The target is the bacterial crossover junction endodeoxyribonuclease RuvC: MKIIGIDPGFGRMGYAIVEKTGQKEKLIEADCIQTKTGQKHEARLLQLGQSLETIIKKHKPQALAVEKLYFAKNQKTALAVAEARGVVLYLAGFYQLEVLEFSPLEIKMGLTGYGRADKNQIKKMLRLILKNNDLPKLDDATDAIAIALIGLSRAYPHLS

The starting binder is a nanobody, numbered sequentially along its chain: QVQLQESGGGLVQSGGSLRLSCAASRNISRFNVMGWYRQAPGNQRELVASILLIGLTVYVDSVKGRFTISRDIAENTVYLQMNSLNPEDTAVYYCKGVEAIGDYAYSYWGKGTQVTVSS

Predicted structure:
């Protein structure tokens, strides 16, 4: 069973491909899709969509997990993230991926057992689950791993 | 409304074993964490073991190597296998489930089951 996790963003979007075989989770790929500042807004959305489509075609996941969008302090940033998230959901619909959405609290509670986990605590749990100390350096990519693992546990609980 | 019901408590001799069960009235994959707590007379309720949504288990030091938490999602049940019991393990054992929905976490407790370990 293979899932793609998405940490939505406009300038930089984290993604992770995680596979579960029996009781073992394996990190297949995690990175960020980055778009260049200075390009037209619609060209950046196209670039993000084409990059994500390539990843989906390459890995052929069954489901897509994404963090729920909450009101951001900066409204301009929130609108751009919502647009990027719209591209993600369009592709999930186009490729008929099961869509799973989680709040930050749902993710933190599921990974650590409490809702105020910091980044270091989350990374520690990811290393334990994946038995892998070589996590990606960018926080957006590690956040995408967290989202993918929660999605995998929620959507396919019978594999655990 | 979520209901949790413990069973499997009782009297056992030191060195013995017991298996506690916690049956849930709904799909336990909806819980972000489930766990076992215990309360001895005059003490605060304390964590014994928990199992996270992702399947990782956490134990307090006093039970590591002796107790094992597990779950059966198909049966909506969480278990606590307790081996090498000693009198200090005597307590009421409670099942707890925590469900995060949006920005809220909801805690659910069972009524408890008594475990008594005799010398």
């Amino acid at each position: 069973m293979k899932i793609i996790g998405i940490d939505p963003g406009f300038g930089r979007m984290g993604y992770a491909i995680v596979e579960k075989t029996g009781q073992k989770e394996k990190l297949i790929e995690a990175d960020c899709i980055q778009t260049k500042t200075g390009q037209k807004h619609e060209a950046r959305l196209l670039q993000l969509g084409q990059s994500l489509e390539t990843i989906i075609k390459k890995h052929k996941p069954q489901a897509l997990a994404v963090e729920k969008l909450y009101f951001a302090k900066n409204q301009k940033t929130a609108l751009a993230v919502a647009e990027a998230r719209g591209v993600v959901l369009y592709l999930a619909g186009f490729y008929q991926l099961e869509v799973l959405e989680f709040s930050p609290l749902e993710i933190k509670m599921g990974l650590t057992g409490y809702g105020r986990a910091d980044k270091n605590q989350i990374k520690k749990m990811l290393r334990l689950i994946l038995k892998n100390n070589d996590l990606p350096k960018l926080d957006d990519a590690t956040d995408a791993i967290a989202i993918a693992l929660i999605g995998l546990s929620r959507a396919y609980p019978h594999l655990s | 409304q979520v209901q949790l019901q413990e069973s499997g408590g009782g009297l056992v001799q030191s060195g013995g074993s017991l298996r506690l069960s916690c049956a849930a009235s709904r799909n336990i994959s909806r819980f972000n964490v489930m766990g076992w707590y215990r309360q001895a007379p005059g003490n605060q309720r304390e964590l014994v073991a928990s199992i996270l949504l992702i399947g990782l288990t956490v134990y307090v030091d006093s039970v590591k190597g002796r107790f094992t938490i597990s779950r059966d999602i198909a049966e909506n049940t969480v278990y606590l296998q307790m081996n090498s019991l000693n009198p200090e393990d005597t307590a009421v054992y409670y099942c707890k489930g925590v469900e995060a929905i949006g920005d809220y976490a909801y805690s659910y407790w069972g009524k408890g089951t008594q475990v008594t370990v005799s010398s």

All structures and outcomes here are computed predictions, not measurements.

What happens with S29->G + R30->K + L53->P?

Result: This mutant is expected to reduce affinity sharply. In the starting binder, CDR1's S29 rests on target P157 and R30 grazes R154, while CDR2's L53 packs against target G110, I150, S153 and R154. The mutant has no reliable docking. Proline could distort CDR2 and glycine loosen CDR1, but their effects cannot be separated.

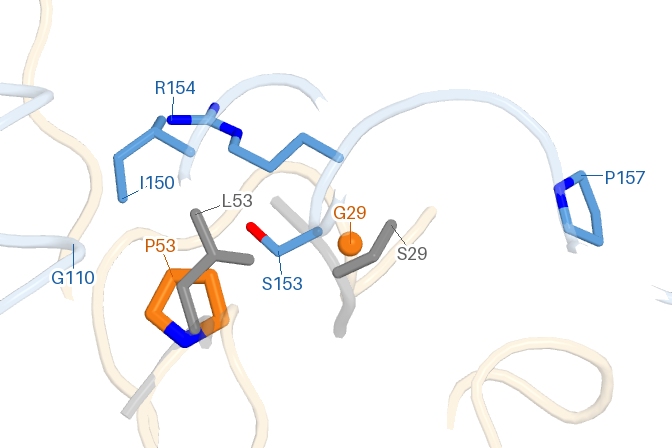
L53->P and S29->G near target I150, R154 and P157, with old side chains gray, new ones orange and target residues blue. Each close-up shows one of several predicted models, with close polar atoms joined by dashes; only those that persist from model to model count as bonds in the text.

How does L52->G + D103->S + Y104->L fare?

Result: A large reduction in affinity is expected. Binder L52 in CDR2 originally lies against target T112; in CDR3, D103 meets target Y70 and Y104 brushes L105. All are trimmed, which may remove supporting surface, and the model cannot place the mutant with confidence.

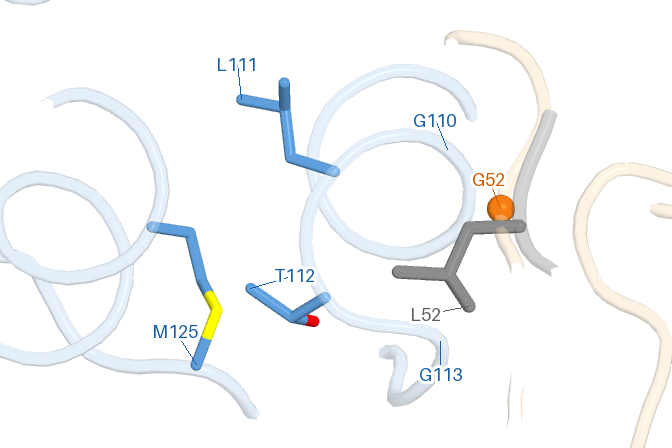
L52->G beside target L111, T112 and G113.

What about S29->F + I54->V + S107->D?

Result: Expected affinity is essentially unchanged, so the starting design stays. Binder F29 keeps the contact with target P157 and adds a backbone hydrogen bond to R154. In CDR2, the shorter V54 still reaches target L111 and I129. Binder position 107, in CDR3, makes no lasting contact either way.

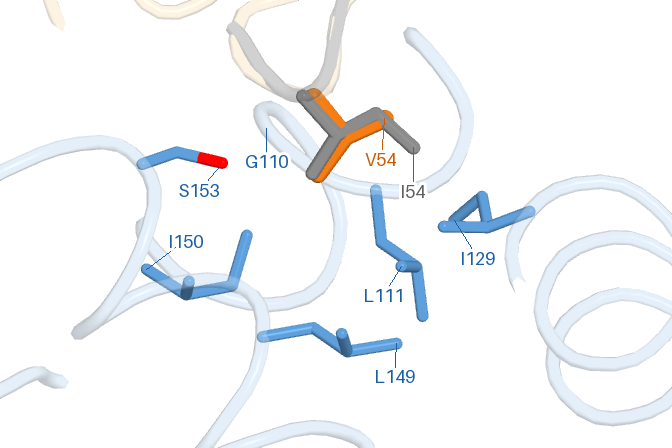
I54->V among target L111, I129 and L149.

What does N32->F do alone?

Result: It is expected to leave affinity about the same. In CDR1, binder N32 hydrogen-bonds to the backbone of target E106 and touches M109. Phenylalanine gives up that bond but spreads over E106, M109, G110 and R154. Binder R30 gains a backbone hydrogen bond to R154, while G102 loses its bond to E106. The gains and losses may cancel.

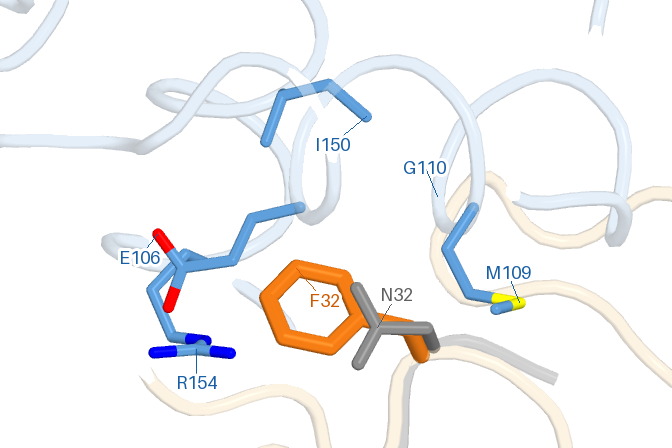
N32->F against target E106, M109, G110 and R154.

And the neighbouring substitution, V33->H?

Result: Histidine is expected to reduce affinity. Binder V33 sits against target G113, and without it no dependable complex emerges. A glycine lets a partner come close to the backbone, so a larger, polar ring may fit poorly there.

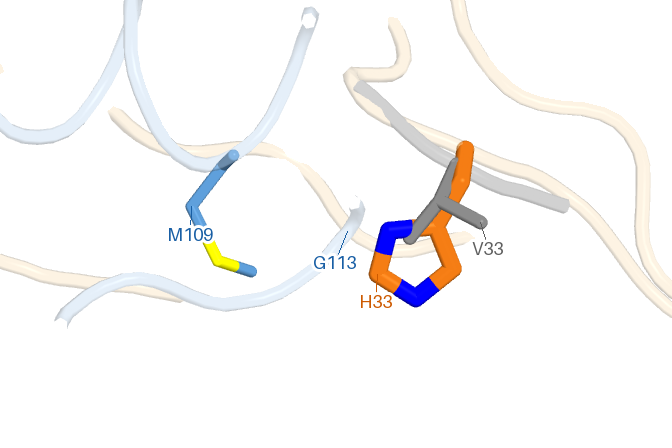
V33->H near target M109 and G113.

What follows from R30->K + V33->G + I54->H?

Result: Affinity is expected to fall steeply, and the binding arrangement becomes uncertain. The binder loses the valine that meets target G113, puts a polar ring where I54 meets the hydrophobic L111 and I129, and alters the residue grazing R154. Either of the first two changes could plausibly spoil the packing.

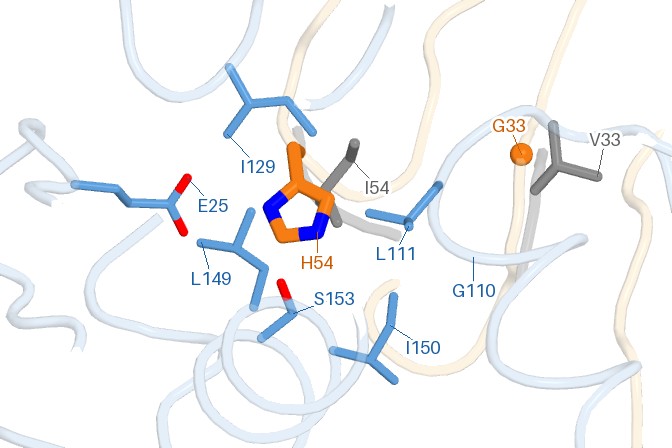
I54->H and V33->G, with target L111, I129 and L149.

How does L52->I + L56->Y + Y104->V compare?

Result: No real change in affinity is expected. Binder I52 extends its contact from target T112 to L111 and G113. At CDR2 position 56, tyrosine lies on target M125 and L128, whereas leucine lay on I129. Binder V104 still only skims target L105. The wider contact brings no net gain, and the starting design remains the reference.

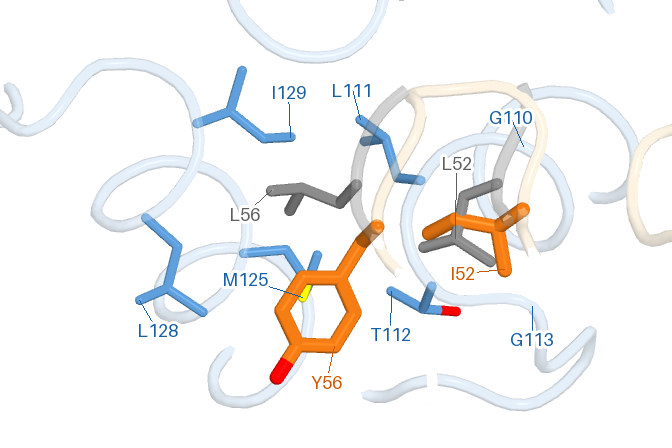
L52->I and L56->Y along target T112, G113, M125 and L128.

What is the effect of D103->M?

Result: This substitution is expected to enhance affinity, and the mutant becomes the best design so far. Binder D103 packed against target Y70, whereas methionine only brushes P104 and L105; framework residue I73 also picks up target H158. These contacts hardly explain the gain. Removing a negative charge near nonpolar residues and the acidic target E106 may help.

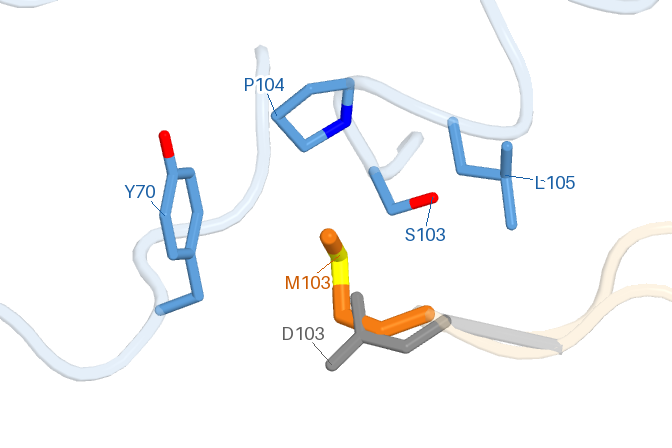
D103->M near target Y70, P104 and L105.

With M103 in place, what does N32->Y + I54->V + L56->Y do?

Result: Together they are expected to enhance affinity, and all three are carried forward. Binder Y32 trades asparagine's bond to the target E106 backbone for packing on E106, M109, G110 and R154, plus a hydrogen bond to R154. V54 keeps target I129 but loses L111, and Y56 shifts from L128 and I129 to M125 and L128.

Tyrosine at 32 is a plausible contributor, since it offers a hydroxyl that phenylalanine lacks and the other substitutions appeared in neutral mutants. None is isolated here, however.

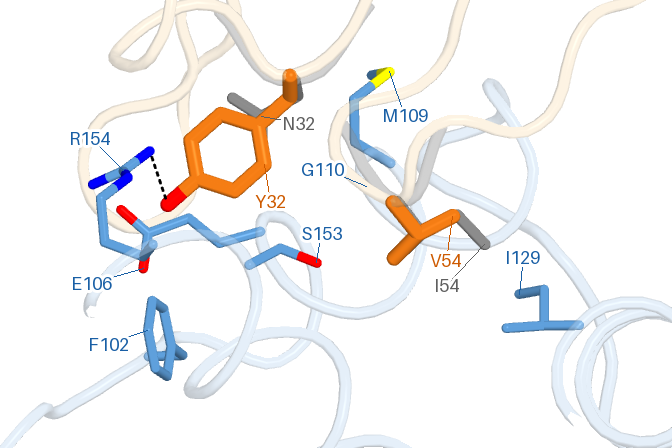
N32->Y and I54->V, with target E106, M109, I129 and R154.

What comes of V33->I + L53->Q + V54->T?

Result: The combination is expected to reduce affinity greatly, and it yields no trustworthy pose. In the best design so far, binder V33 meets target M109 and G113, L53 meets I150 and S153, and V54 meets I129. Extra bulk at 33 or added polarity in CDR2 could be responsible.

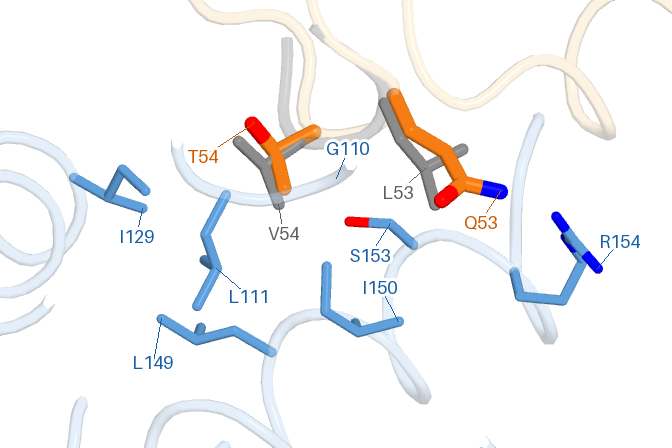
V54->T and L53->Q laid onto the earlier design's pose, near target I129, I150 and S153.

How about S29->F + I101->H + Y104->E?

Result: An enhancement in affinity is expected, making this the best design so far. Binder F29 again holds target P157 and adds a backbone hydrogen bond to R154, while V54 gains L111 and L149. In CDR3, H101 and E104 remain marginal to target E106 and L105, respectively. Since F29 also appeared in a neutral mutant, the contacts do not settle which substitution helps.

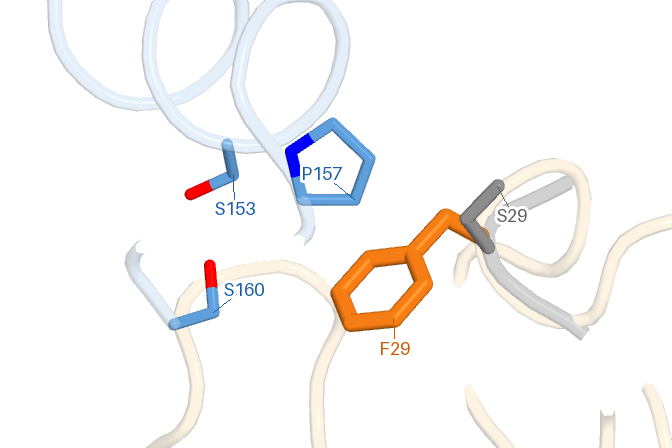
S29->F near target S153, P157 and S160.

What if Y32->N + V54->I + M103->D restores three starting residues?

Result: This is expected to reduce affinity substantially. Binder N32 recovers its bond to the target E106 backbone but gives up G110 and R154. I54 retains target L111 and I129 without L149, and D103 only grazes Y70 and L105, on which methionine had come to pack. The loss agrees with the earlier gains from these positions.

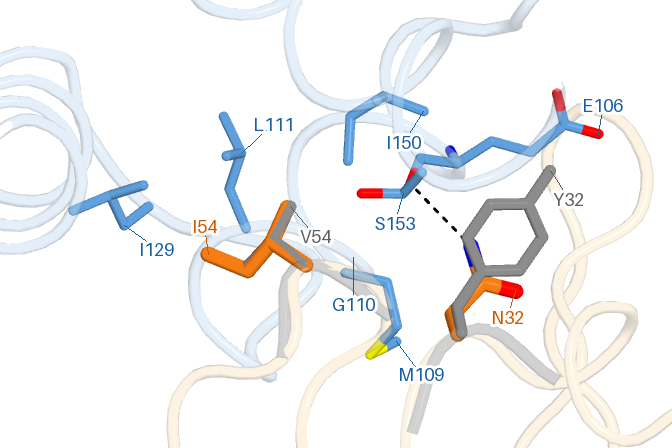
V54->I and Y32->N, with target E106, M109, L111 and I129.

What does Y32->W do?

Result: Tryptophan is expected to reduce affinity. It reaches target F102 and I150 and still covers E106, M109 and R154, but loses G110 and the hydrogen bond to R154. Binder V54 also slips off target L111 and L149. The site seems to suit tyrosine's size and hydroxyl better than a broader ring.

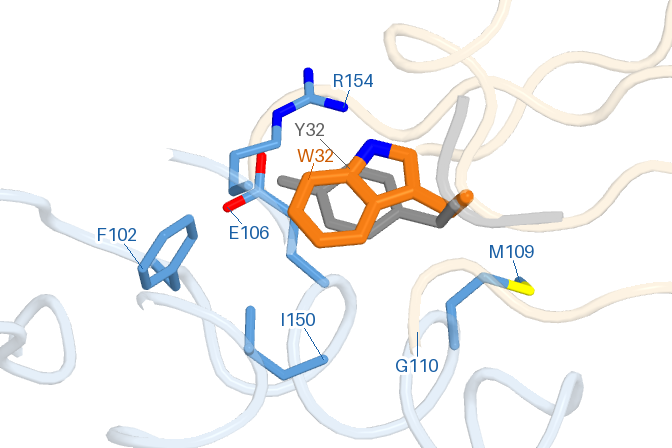
Y32->W among target F102, M109, I150 and R154.

How does L53->Y + M103->A + A105->L turn out?

Result: Reduced affinity is expected. Binder Y53 adds target G110 and R154, hydrogen-bonding to the latter, and the new CDR3 leucine packs on target L105 and M109. However, binder F29 loses its backbone bond to R154, Y32 stops packing on it, and A103 loses target Y70. Y53 may compete with CDR1 for the arginine, though shortening M103 could also account for the decline.

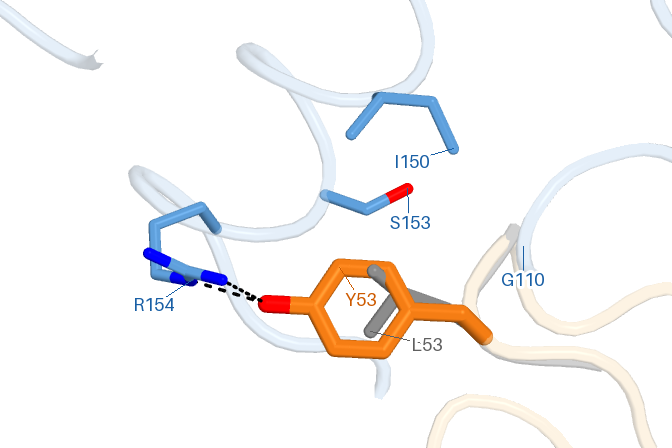
L53->Y beside target G110, I150, S153 and R154.

What happens with F29->L + L53->T + V54->T?

Result: Affinity is expected to hold roughly steady, and the best design so far is retained. Binder L29 preserves phenylalanine's contacts with target R154 and P157. T53 exchanges target I150 and S153 for G110 and a hydrogen bond to R154. T54 keeps only target I129, which Y56 now touches too. Small polar residues can thus be accommodated here, perhaps because the new bond offsets lost packing.

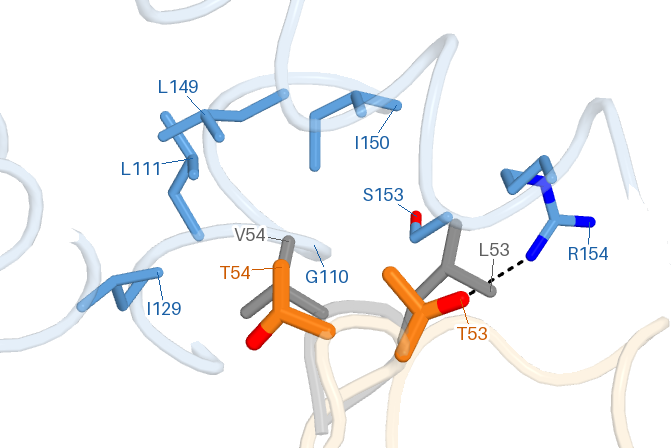
V54->T and L53->T, with target G110, I129 and R154.

What is the outcome of G102->N?

Result: It is expected to reduce affinity. Binder G102 in CDR3 bonds through its backbone to target S103. Asparagine keeps that bond and adds others to K68, Y70 and E106, while binder V54 loses target L149. The contacts largely fail to explain the decline; the loop may need glycine's flexibility, or the new bonds may not repay the cost of shedding water.

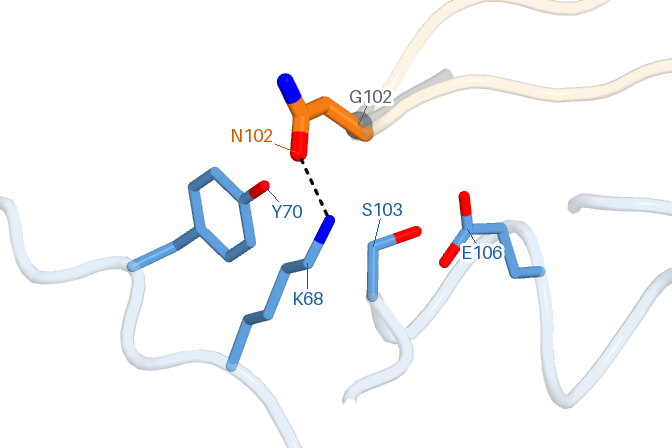
G102->N among target K68, Y70, S103 and E106.

What does Y32->N + Y56->M + V98->T bring?

Result: A major reduction in affinity is expected. Binder N32 again loses target G110 and R154. M56 covers target M125, L128 and I129, and T98 in CDR3 still meets M109, though with a more polar side chain; binder V33 loses M109. Both mutants that restore N32 fare much worse, which points to Y32 without isolating it.

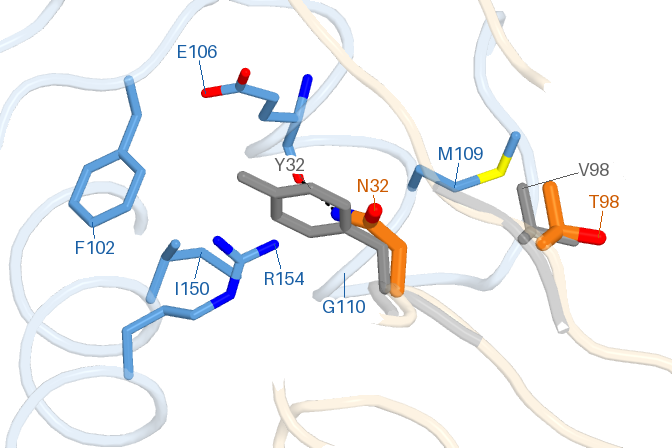
Y32->N and V98->T near target E106, M109 and R154.

The best design overall carries S29->F + N32->Y + I54->V + L56->Y + I101->H + D103->M + Y104->E. It has a confidently modelled interface and is expected to enhance affinity greatly over the start.

Its sequence is: QVQLQESGGGLVQSGGSLRLSCAASRNIFRFYVMGWYRQAPGNQRELVASILLVGYTVYVDSVKGRFTISRDIAENTVYLQMNSLNPEDTAVYYCKGVEAHGMEAYSYWGKGTQVTVSS

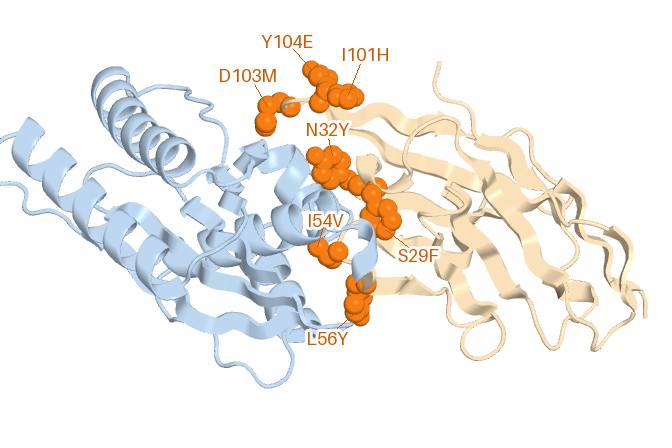
The whole final complex, with the target pale blue, the binder pale orange and side chains that differ from the start as orange spheres.

The predictions favor a binder that covers RuvC's largely helical surface with well-fitted, mostly hydrophobic side chains. At binder position 32 they prefer tyrosine, which spans target E106, M109 and G110 and hydrogen-bonds to R154. The backbones of binder residues 29 and 30 also bond to that arginine, with phenylalanine or leucine at 29 resting on target P157. Binder V33 and V98 pack against target M109.

In CDR2, the favored design places L52 on target T112, L53 on I150 and S153, V54 on L111, I129 and L149, and Y56 on M125 and L128, although threonines at 53 and 54 are tolerated in one combination. In CDR3, it sets A100 against target E106, keeps glycine at 102 for a backbone bond to S103, and uses methionine rather than aspartate at 103, beside target Y70 and L105.

The predictions argue against tryptophan at 32, histidine at 33 and asparagine at 102, each unfavorable alone. Evidence from combinations also discourages returning to asparagine at 32, glycine at 33 or 52, proline or glutamine at 53, and histidine at 54. Extra contacts are not enough to raise predicted affinity, particularly when existing ones are displaced.